The target is the glyceraldehyde dehydrogenase medium chain (cutB) from Sulfolobus acidocaldarius.

Target sequence: MYPPEFSYVRAESLQEALKFLEGNDNTRPLAGGQSLIPMLKLRVLSPDYILDINRLNELNYVKTSLNGVSIGALTRYHDILSNDIVKSKVPLMHHATRTIGDMQVRNMGTIGGAISNADPASDMPVVLTALNATIILSSASGSRSVKALDFFKGPFTTDTNKGELVTQIEVPVLDGYKTVYKKVVRRAGDYALASVALAIKLKGNEIEDIKLAYGGVHDKPFRAMEVEKNVIGKKLNDDLVKDIASKVSSQINPPSDHRGSSWYRREVVKVLTMKAFKEVA

Starting nanobody, numbered sequentially: QVQLVESGGGVVQPGRSLRLSCAASGFTFSDYYMGWYRQAPGKQRELVAWIYGSSGSTYYADSVKGRFTISRDNSKNTMYLQMNSLKPEDTAVYYCARGDWSLPDYFDYWGQGTQVTVSS

Modelled complex:
């Protein structure tokens, strides 16, 4: 098998990058070096151009906003992990970022690259789905917003149209919520067999609001919305948690692969769910 | 032993239809997503479509969207590709593949391929 043929182009500004995408079909943006290169090996993506956007420093930021926290798409995981705004205002994201690979992976990976790649085993798509974050897509003709629940369409598949780049992520601040992110890996540093993101607001022991999302066990990040709706107003206890774990396990579509069987992943989800609720109780 | 056997290829005129089949054995078919790839002469292999086992979610390459339909019958361990409105550009060897998300290559087993030729 011959390696794919493509042209490498580097953009020096956002305007330049967007104009290139408008004028050149079959272009794949490079954000963080690791996420794109392995995919070209399989010809899953057969671009004529690789557009390197890593120099777009205007997309590297974390700022408070009127409705939450705005994060530029080229912000590195290392910078997210060490950022005081994320740590204090979006602890779910901070916790998830801590579980990502070794330091070298965190230094090179970006939030925009991770969610644009949409790997089923990736951590950040699960967090954004739990928070129903807003993803900003920019093109030469303007920008649009997409909620995380609508952005992830399947394995390696997003709501990104021709000529668009993810440029910003806006995450809500969940005052009064307890949050946890957990995953099971075959080896330390591996992608998850299964993961869970939980944000819960309790009044006493009564569930006032809950956000519950799972990764690695569905064709896209799975938001357990039916379960969430049905438990509002109920008292949090061990029996309810067992019921939640059972219901989620029955609603997911985990694959089998060399890391684990579909059956094993269903059992892992039950255990992860119980552990996540135990940590926030 | 994992086996993937494609069938249904042939020679057809532009605008006609073909239906490819992939018979699978040696594994729990319904647990795996499955895909079709194709390789034209002198070209690199490209993804055509995939289908997720339990949810029925599908993906199509832009070049075939609206013309091709991927499906599966888990009771028969068989995946299908209905190819309508065929064009000369669709001429290729079509491969059935079993998906594995955890591999860098995303697929771990391939069939032998079936030739599809669209010519006048």
């Amino acid at each position: 098998m011959y390696p794919p043929e493509f042209s490498y182009v580097r953009a020096e500004s956002l305007q330049e990058a967007l104009k290139f995408l408008e004028g050149n079909d079959n272009t794949r943006p490079l954000a963080g070096g690791q996420s794109l290169i392995p995919m070209l090996k399989l010809r899953v993506l057969s671009p004529d151009y690789i557009l390197d956007i890593n120099r777009l420093n205007e997309l590297n930021y974390v700022k408070t906003s009127l409705n939450g926290v705005s994060i530029g798409a080229l912000t590195r995981y290392h910078d997210i992990l060490s950022n005081d705004i994320v740590k204090s205002k979006v602890p779910l994201m901070h916790h998830a970022t801590r579980t990502i690979g070794d330091m070298q992976v965190r230094n090179m990976g970006t939030i925009g690259g991770a969610i644009s790649n949409a790997d089923p085993a990736s951590d950040m798509p699960v967090v954004l789905t739990a928070l129903n974050a807003t993803i900003i897509l920019s093109s030469a003709s303007g920008s649009r917003s997409v909620k995380a629940l609508d952005f992830f369409k399947g394995p390696f598949t997003t709501d990104t149209n021709k000529g668009e780049l993810v440029t910003q992520i806006e995450v809500p601040v969940l005052d009064g919520y307890k949050t946890v992110y957990k995953k099971v890996v075959r080896r330390a540093g591996d992608y998850a067999l299964a993961s869970v993101a939980l944000a819960i607001k309790l009044k006493g022991n009564e569930i006032e609001d809950i956000k519950l999302a799972y990764g690695g066990v569905h064709d896209k990040p799975f938001r357990a919305m039916e379960v969430e709706k049905n438990v509002i107003g109920k008292k949090l206890n061990d029996d309810l948690v067992k019921d939640i774990a059972s219901k989620v396990s029955s609603q997911i579509n985990p694959p089998s692969d060399h890391r684990g069987s579909s059956w094993y992943r269903r059992e892992v989800v039950k255990v992860l769910t119980m552990k996540a609720f135990k940590e926030v109780a | 032993q994992v086996q993937l056997v494609e069938s249904g290829g042939g020679v057809v005129q532009p605008g006609r239809s073909l239906r490819l089949s992939c018979a699978a054995s040696g594994f729990t078919f319904s647990d795996y997503y499955m895909g079709w790839y194709r390789q034209a002469p002198g070209k690199q292999r490209e993804l055509v479509a995939w289908i997720y086992g339990s949810s029925g979610s599908t993906y199509y390459a832009d070049s075939v969207k609206g013309r091709f339909t991927i499906s599966r019958d888990n009771s028969k361990n068989t995946m299908y590709l209905q190819m309508n409105s065929l064009k000369p550009e669709d001429t290729a060897v079509y491969y059935c593949a079993r998906g594995d998300w955890s591999l860098p290559d995303y697929f771990d087993y391939w069939g032998q391929g079936t030739q599809v030729t669209v010519s006048s």

All structures and outcomes here are computed predictions, and none has been tested experimentally.

## Design 1

Y33H/G53P/S55G leaves predicted binding about the same as for the starting nanobody, the initial template. In the binder's CDR2, Pro53 adds packing on target Pro255, while Gly55 gives up the serine's hydrogen bond to target Asp219. Neither tyrosine nor histidine at CDR1 position 33 makes steady contact. The replacements are not kept.

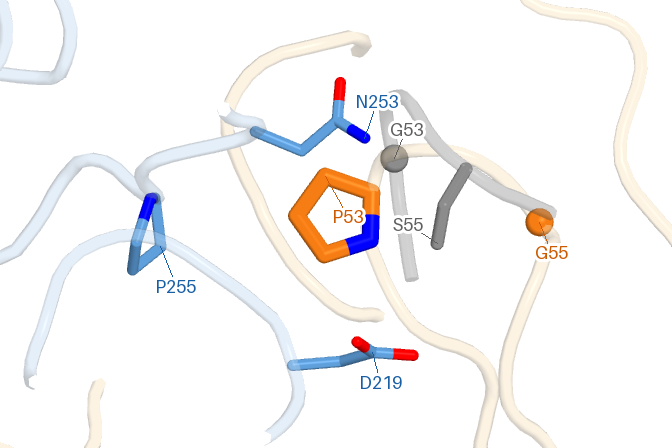
G53P/S55G near target Asp219, Asn253 and Pro255, with old side chains gray, new ones orange and target residues blue. In every panel, a dashed line is a polar contact in that particular model; the discussion ignores those that don't recur across predictions.

## Design 2

With W50Y/W101Y, predicted binding is far weaker, and the template stands. Binder Trp50 rests on target Pro155, and Trp101 in CDR3 reaches target Pro120, Pro155, His218, Asp219 and Pro255. The smaller tyrosines may cover this proline-rich surface less well, but the design cannot be placed reliably, so its contacts are unknown.

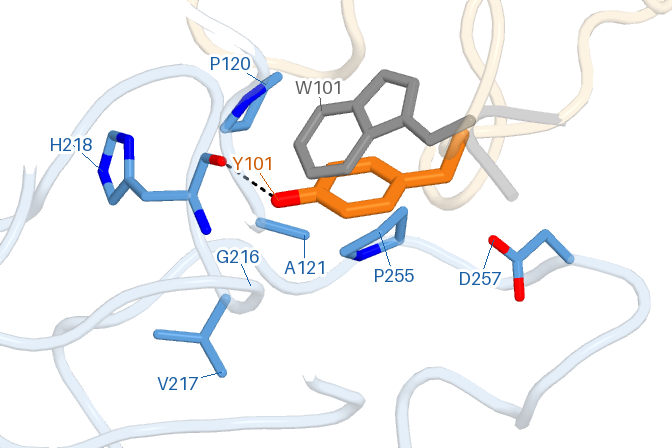
W101Y with target residues including Pro120, His218 and Pro255.

## Design 3

G53P/S54D/S55G makes predicted binding much weaker and is discarded. Binder Ser54 only grazes target Asn253 in the template, and no dependable pose emerges for the variant. Because the other two replacements are tolerated in design 1, suspicion falls on the negative charge of Asp54.

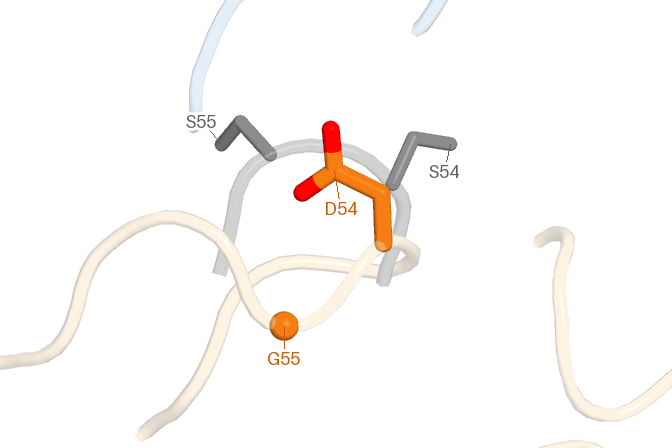
S54D/S55G, with the old binder overlaid on the new pose.

## Design 4

S55G alone gives stronger predicted binding, and this design becomes the template. The binder loses the Ser55 hydrogen bond to target Asp219, and glycine forms no lasting contact, so the contacts do not explain the gain. Glycine may let CDR2 turn with less backbone strain.

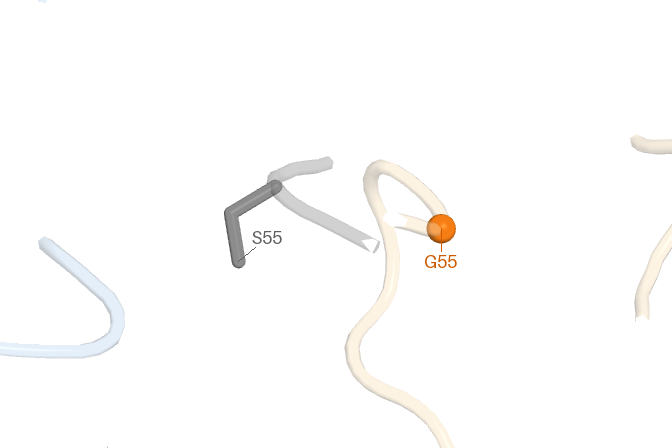
S55G, with the old binder overlaid on the new pose.

## Design 5

Predicted binding is far weaker with S57R, so the template keeps its serine. Binder Ser57 lies against target Asp219 and hydrogen-bonds to it. Arginine could in principle pair with aspartate but may be too long for this spot, although the lack of a trustworthy pose leaves that open.

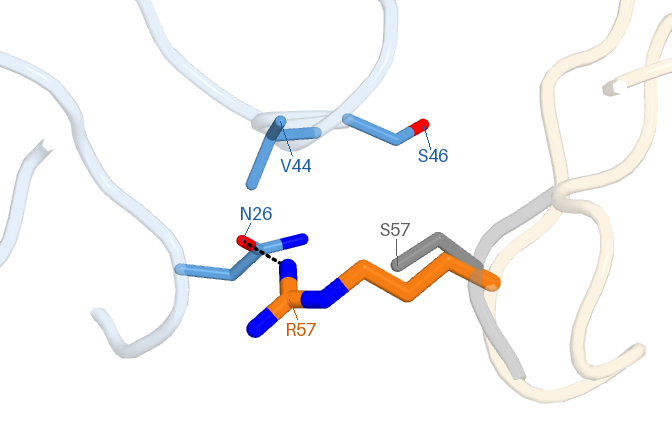
S57R near target Asn26, Val44 and Ser46, with the old binder overlaid on the new pose.

## Design 6

G53P/W101L/Y106W strengthens predicted binding, and all three replacements enter the template. The pose shifts, and binder Pro53 meets target Pro255. In CDR3, Leu101 keeps the tryptophan's contact with target Phe156 but loses Pro120 and Pro155. Where Tyr106 touched target Pro38 and Leu42, Trp106 spans Lys41, Val44, Leu45 and Phe156, a largely nonpolar patch that plausibly suits its broader ring. No single replacement can be credited.

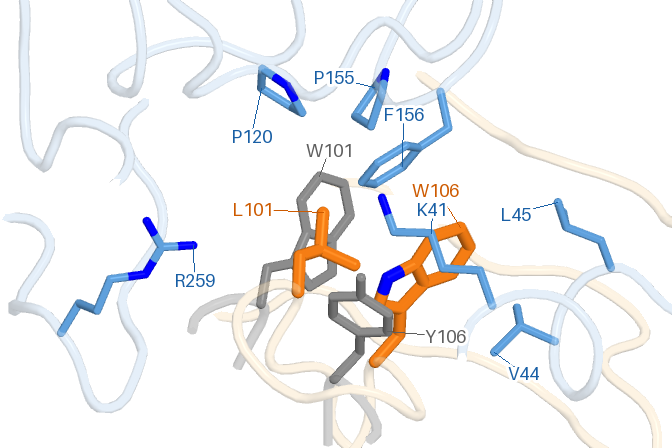
W101L/Y106W with target residues including Lys41, Val44, Leu45 and Phe156.

## Design 7

S30Y/L101F has little effect on predicted binding and is not adopted. Binder position 30, in CDR1, has no steady contact before or after. Phe101 touches target Pro155 as well as Phe156, but binder Tyr33 loses its packing on target Pro155 and Pro255, which may offset the addition.

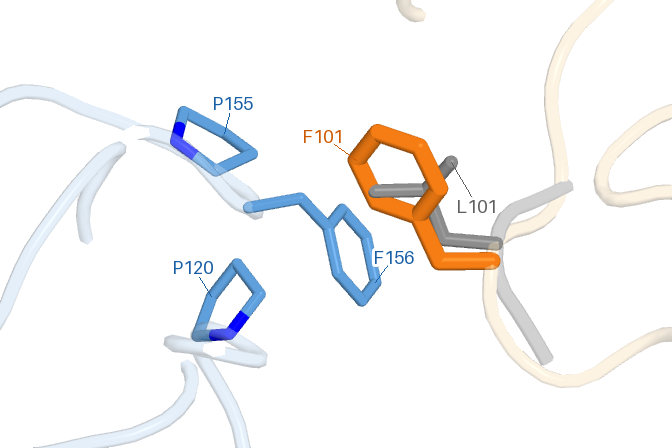
L101F beside target Pro120, Pro155 and Phe156.

## Design 8

For G99S/L101W/W106Y, predicted binding is weaker, and the template is retained. Binder position 99 makes no steady contact either way. In a shifted pose, Trp101 covers target Leu40, Pro155 and Phe156, while Tyr106 leaves the patch held by tryptophan, touching target Leu40 and hydrogen-bonding to Arg43. Together with design 6, this suggests that tryptophan serves better at 106, though neither comparison isolates it.

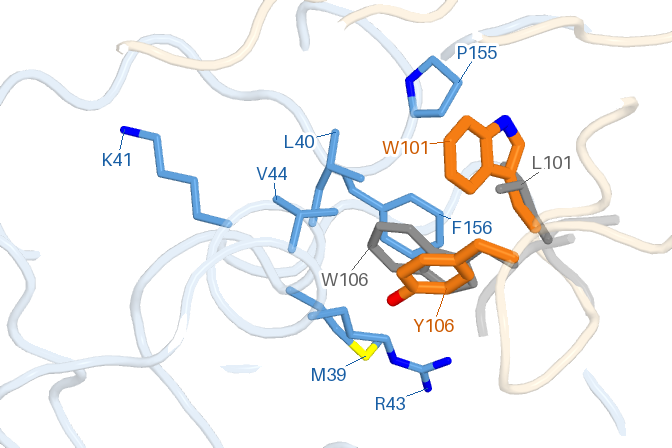
L101W/W106Y with target residues including Leu40, Arg43, Pro155 and Phe156.

## Design 9

Predicted binding is essentially unchanged by D105S, which is not carried forward. Binder Asp105 forms a salt bridge with target Arg43, whereas serine merely brushes target Val44. The charge pair thus appears to contribute little, perhaps because shedding water from the charges costs about what pairing them gains.

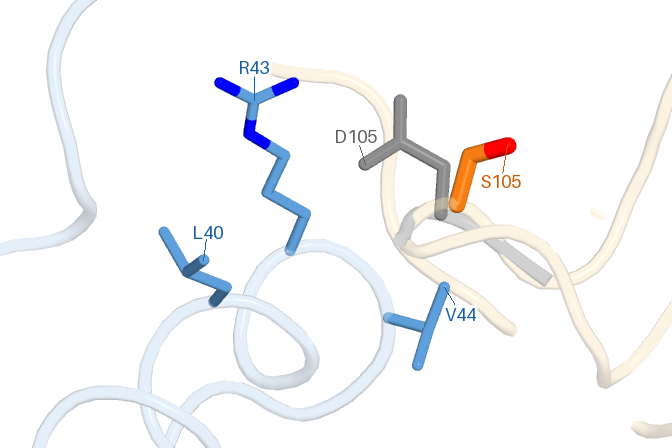
D105S near target Leu40, Arg43 and Val44.

## Design 10

Y52V/P104E weakens predicted binding and is dropped. Binder Tyr52 packs against target His218, Asp219 and Asn253 and hydrogen-bonds to their backbone. Valine, shorter and without a hydroxyl, only touches target Pro155 and Asp219. Glu104 keeps the proline's contact with target Leu40 and adds a salt bridge to Arg43. That bridge seems not to compensate for losing the tyrosine's bonds, the proline's rigidity, or both.

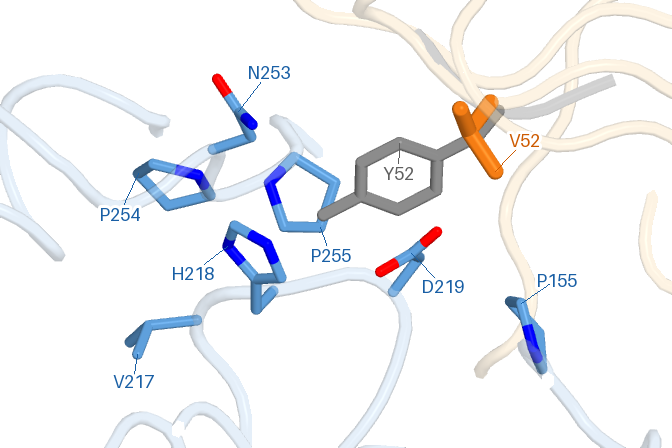
Y52V with target residues including Pro155, His218, Asp219 and Asn253.

## Design 11

With S54R/L101F, predicted binding is stronger, giving a new template. Where binder Ser54 scarcely reached target Asn253, Arg54 lies along it and hydrogen-bonds to it, to Ser262 and to the Pro254 backbone, despite the nearby positive charge of target Arg266. Phe101 again adds contact with target Pro155. Since L101F brings no net gain in design 7, the long, hydrogen-donating arginine is the likelier contributor, although it is not tested alone.

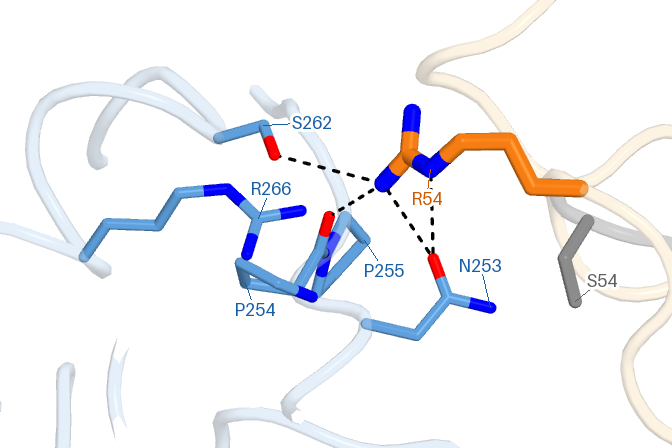
S54R among target Asn253, Pro254, Pro255, Ser262 and Arg266.

## Design 12

L103F produces no appreciable change in predicted binding, so leucine stays. Both side chains rest on target His258. The aromatic ring finds no additional partner, and gains elsewhere in the interface come with losses.

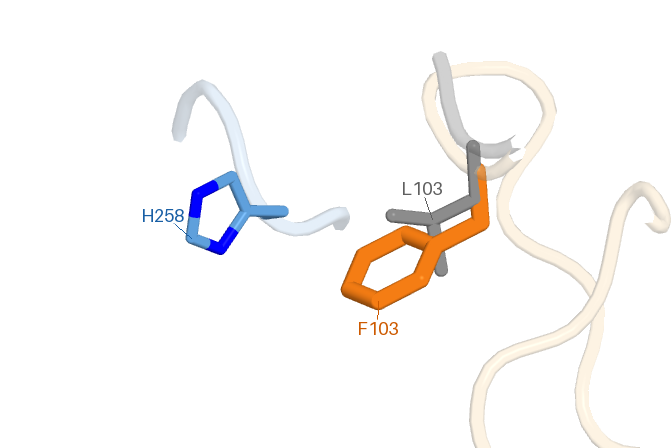
L103F beside target His258.

## Design 13

Predicted binding holds level with T58N, and the template is unaltered. Neither threonine nor asparagine at this CDR2 position engages the target steadily, which probably explains the tolerance.

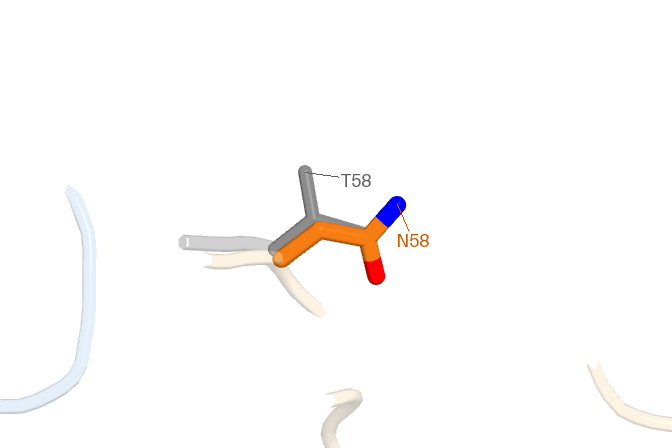
The T58N replacement in the binder.

## Design 14

R54K/L103K yields weaker predicted binding and is set aside. Binder Lys103 preserves the leucine's contact with target His258. Lys54, however, loses the arginine's hydrogen bonds while remaining near target Arg266, so it may bear the repulsion without the compensation.

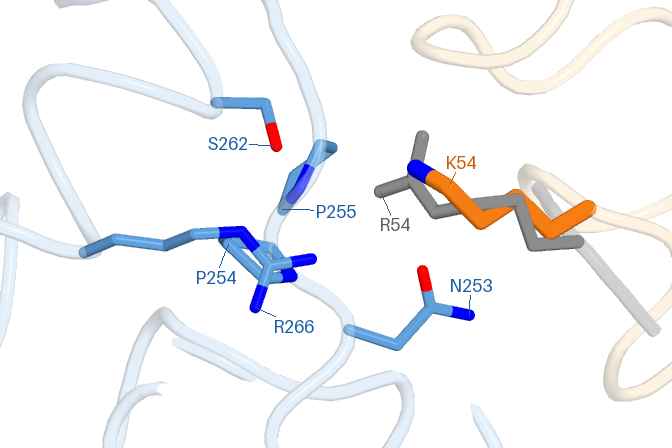
R54K with target residues including Asn253, Ser262 and Arg266.

## Design 15

Under R54K/G55S, predicted binding is weaker, and the template remains. Binder Lys54 touches target Asn253 but again lacks the hydrogen bonds, and Ser55 only skims target Asp219 and Asn253. Both replacements may contribute, since G55S reverses the favorable change of design 4.

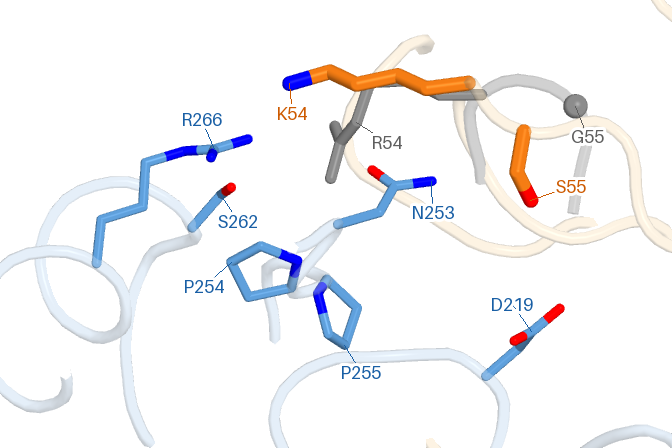
R54K/G55S with target residues including Asp219, Asn253, Ser262 and Arg266.

## Final design and target preferences

The best overall is design 11, which carries G53P/S54R/S55G/W101F/Y106W relative to the start. Its predicted binding is far stronger than that of the starting nanobody, and its interface is modelled with confidence.

Final sequence: QVQLVESGGGVVQPGRSLRLSCAASGFTFSDYYMGWYRQAPGKQRELVAWIYPRGGSTYYADSVKGRFTISRDNSKNTMYLQMNSLKPEDTAVYYCARGDFSLPDWFDYWGQGTQVTVSS

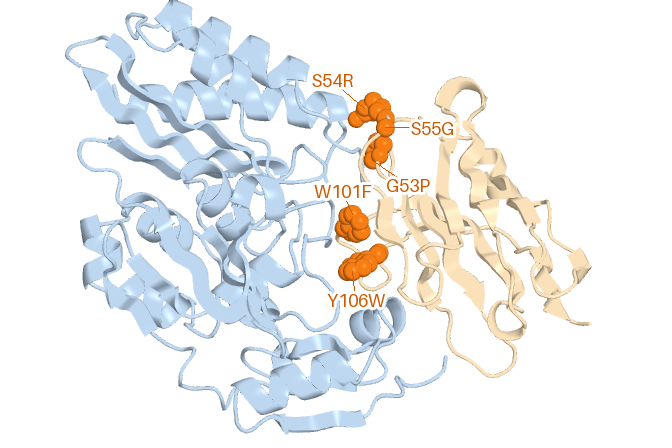
The final complex, with the target pale blue, the binder pale orange and side chains that differ from the start as orange spheres.

The predictions favor a binder whose CDR2 supplies hydrogen bonds and whose CDR3 supplies broad nonpolar packing. In CDR2, that means tyrosine at 52 against target His218 and Asn253, proline at 53 on Pro255, arginine at 54 reaching Asn253 and Ser262, and a small hydrogen-bonding serine at 57 beside Asp219. Glycine at 55 is the only gain shown in isolation.

In CDR3, they favor leucine or phenylalanine at 101 on target Phe156, and tryptophan at 106 across target Val44 and Phe156. Binder Trp50 covers target Pro155, while binder Asp31, Asp100 and Ser102, never varied, hold the target loop from Ser256 to Arg259. Binder positions 58, 103 and 105 tolerate the single replacements tried.

The predictions disfavor arginine at 57. On the evidence of combined replacements, they also argue against aspartate or lysine at 54, valine at 52, and exchanging the tryptophans at both 50 and 101 for tyrosine. Salt bridges to target Arg43 show no clear predicted benefit.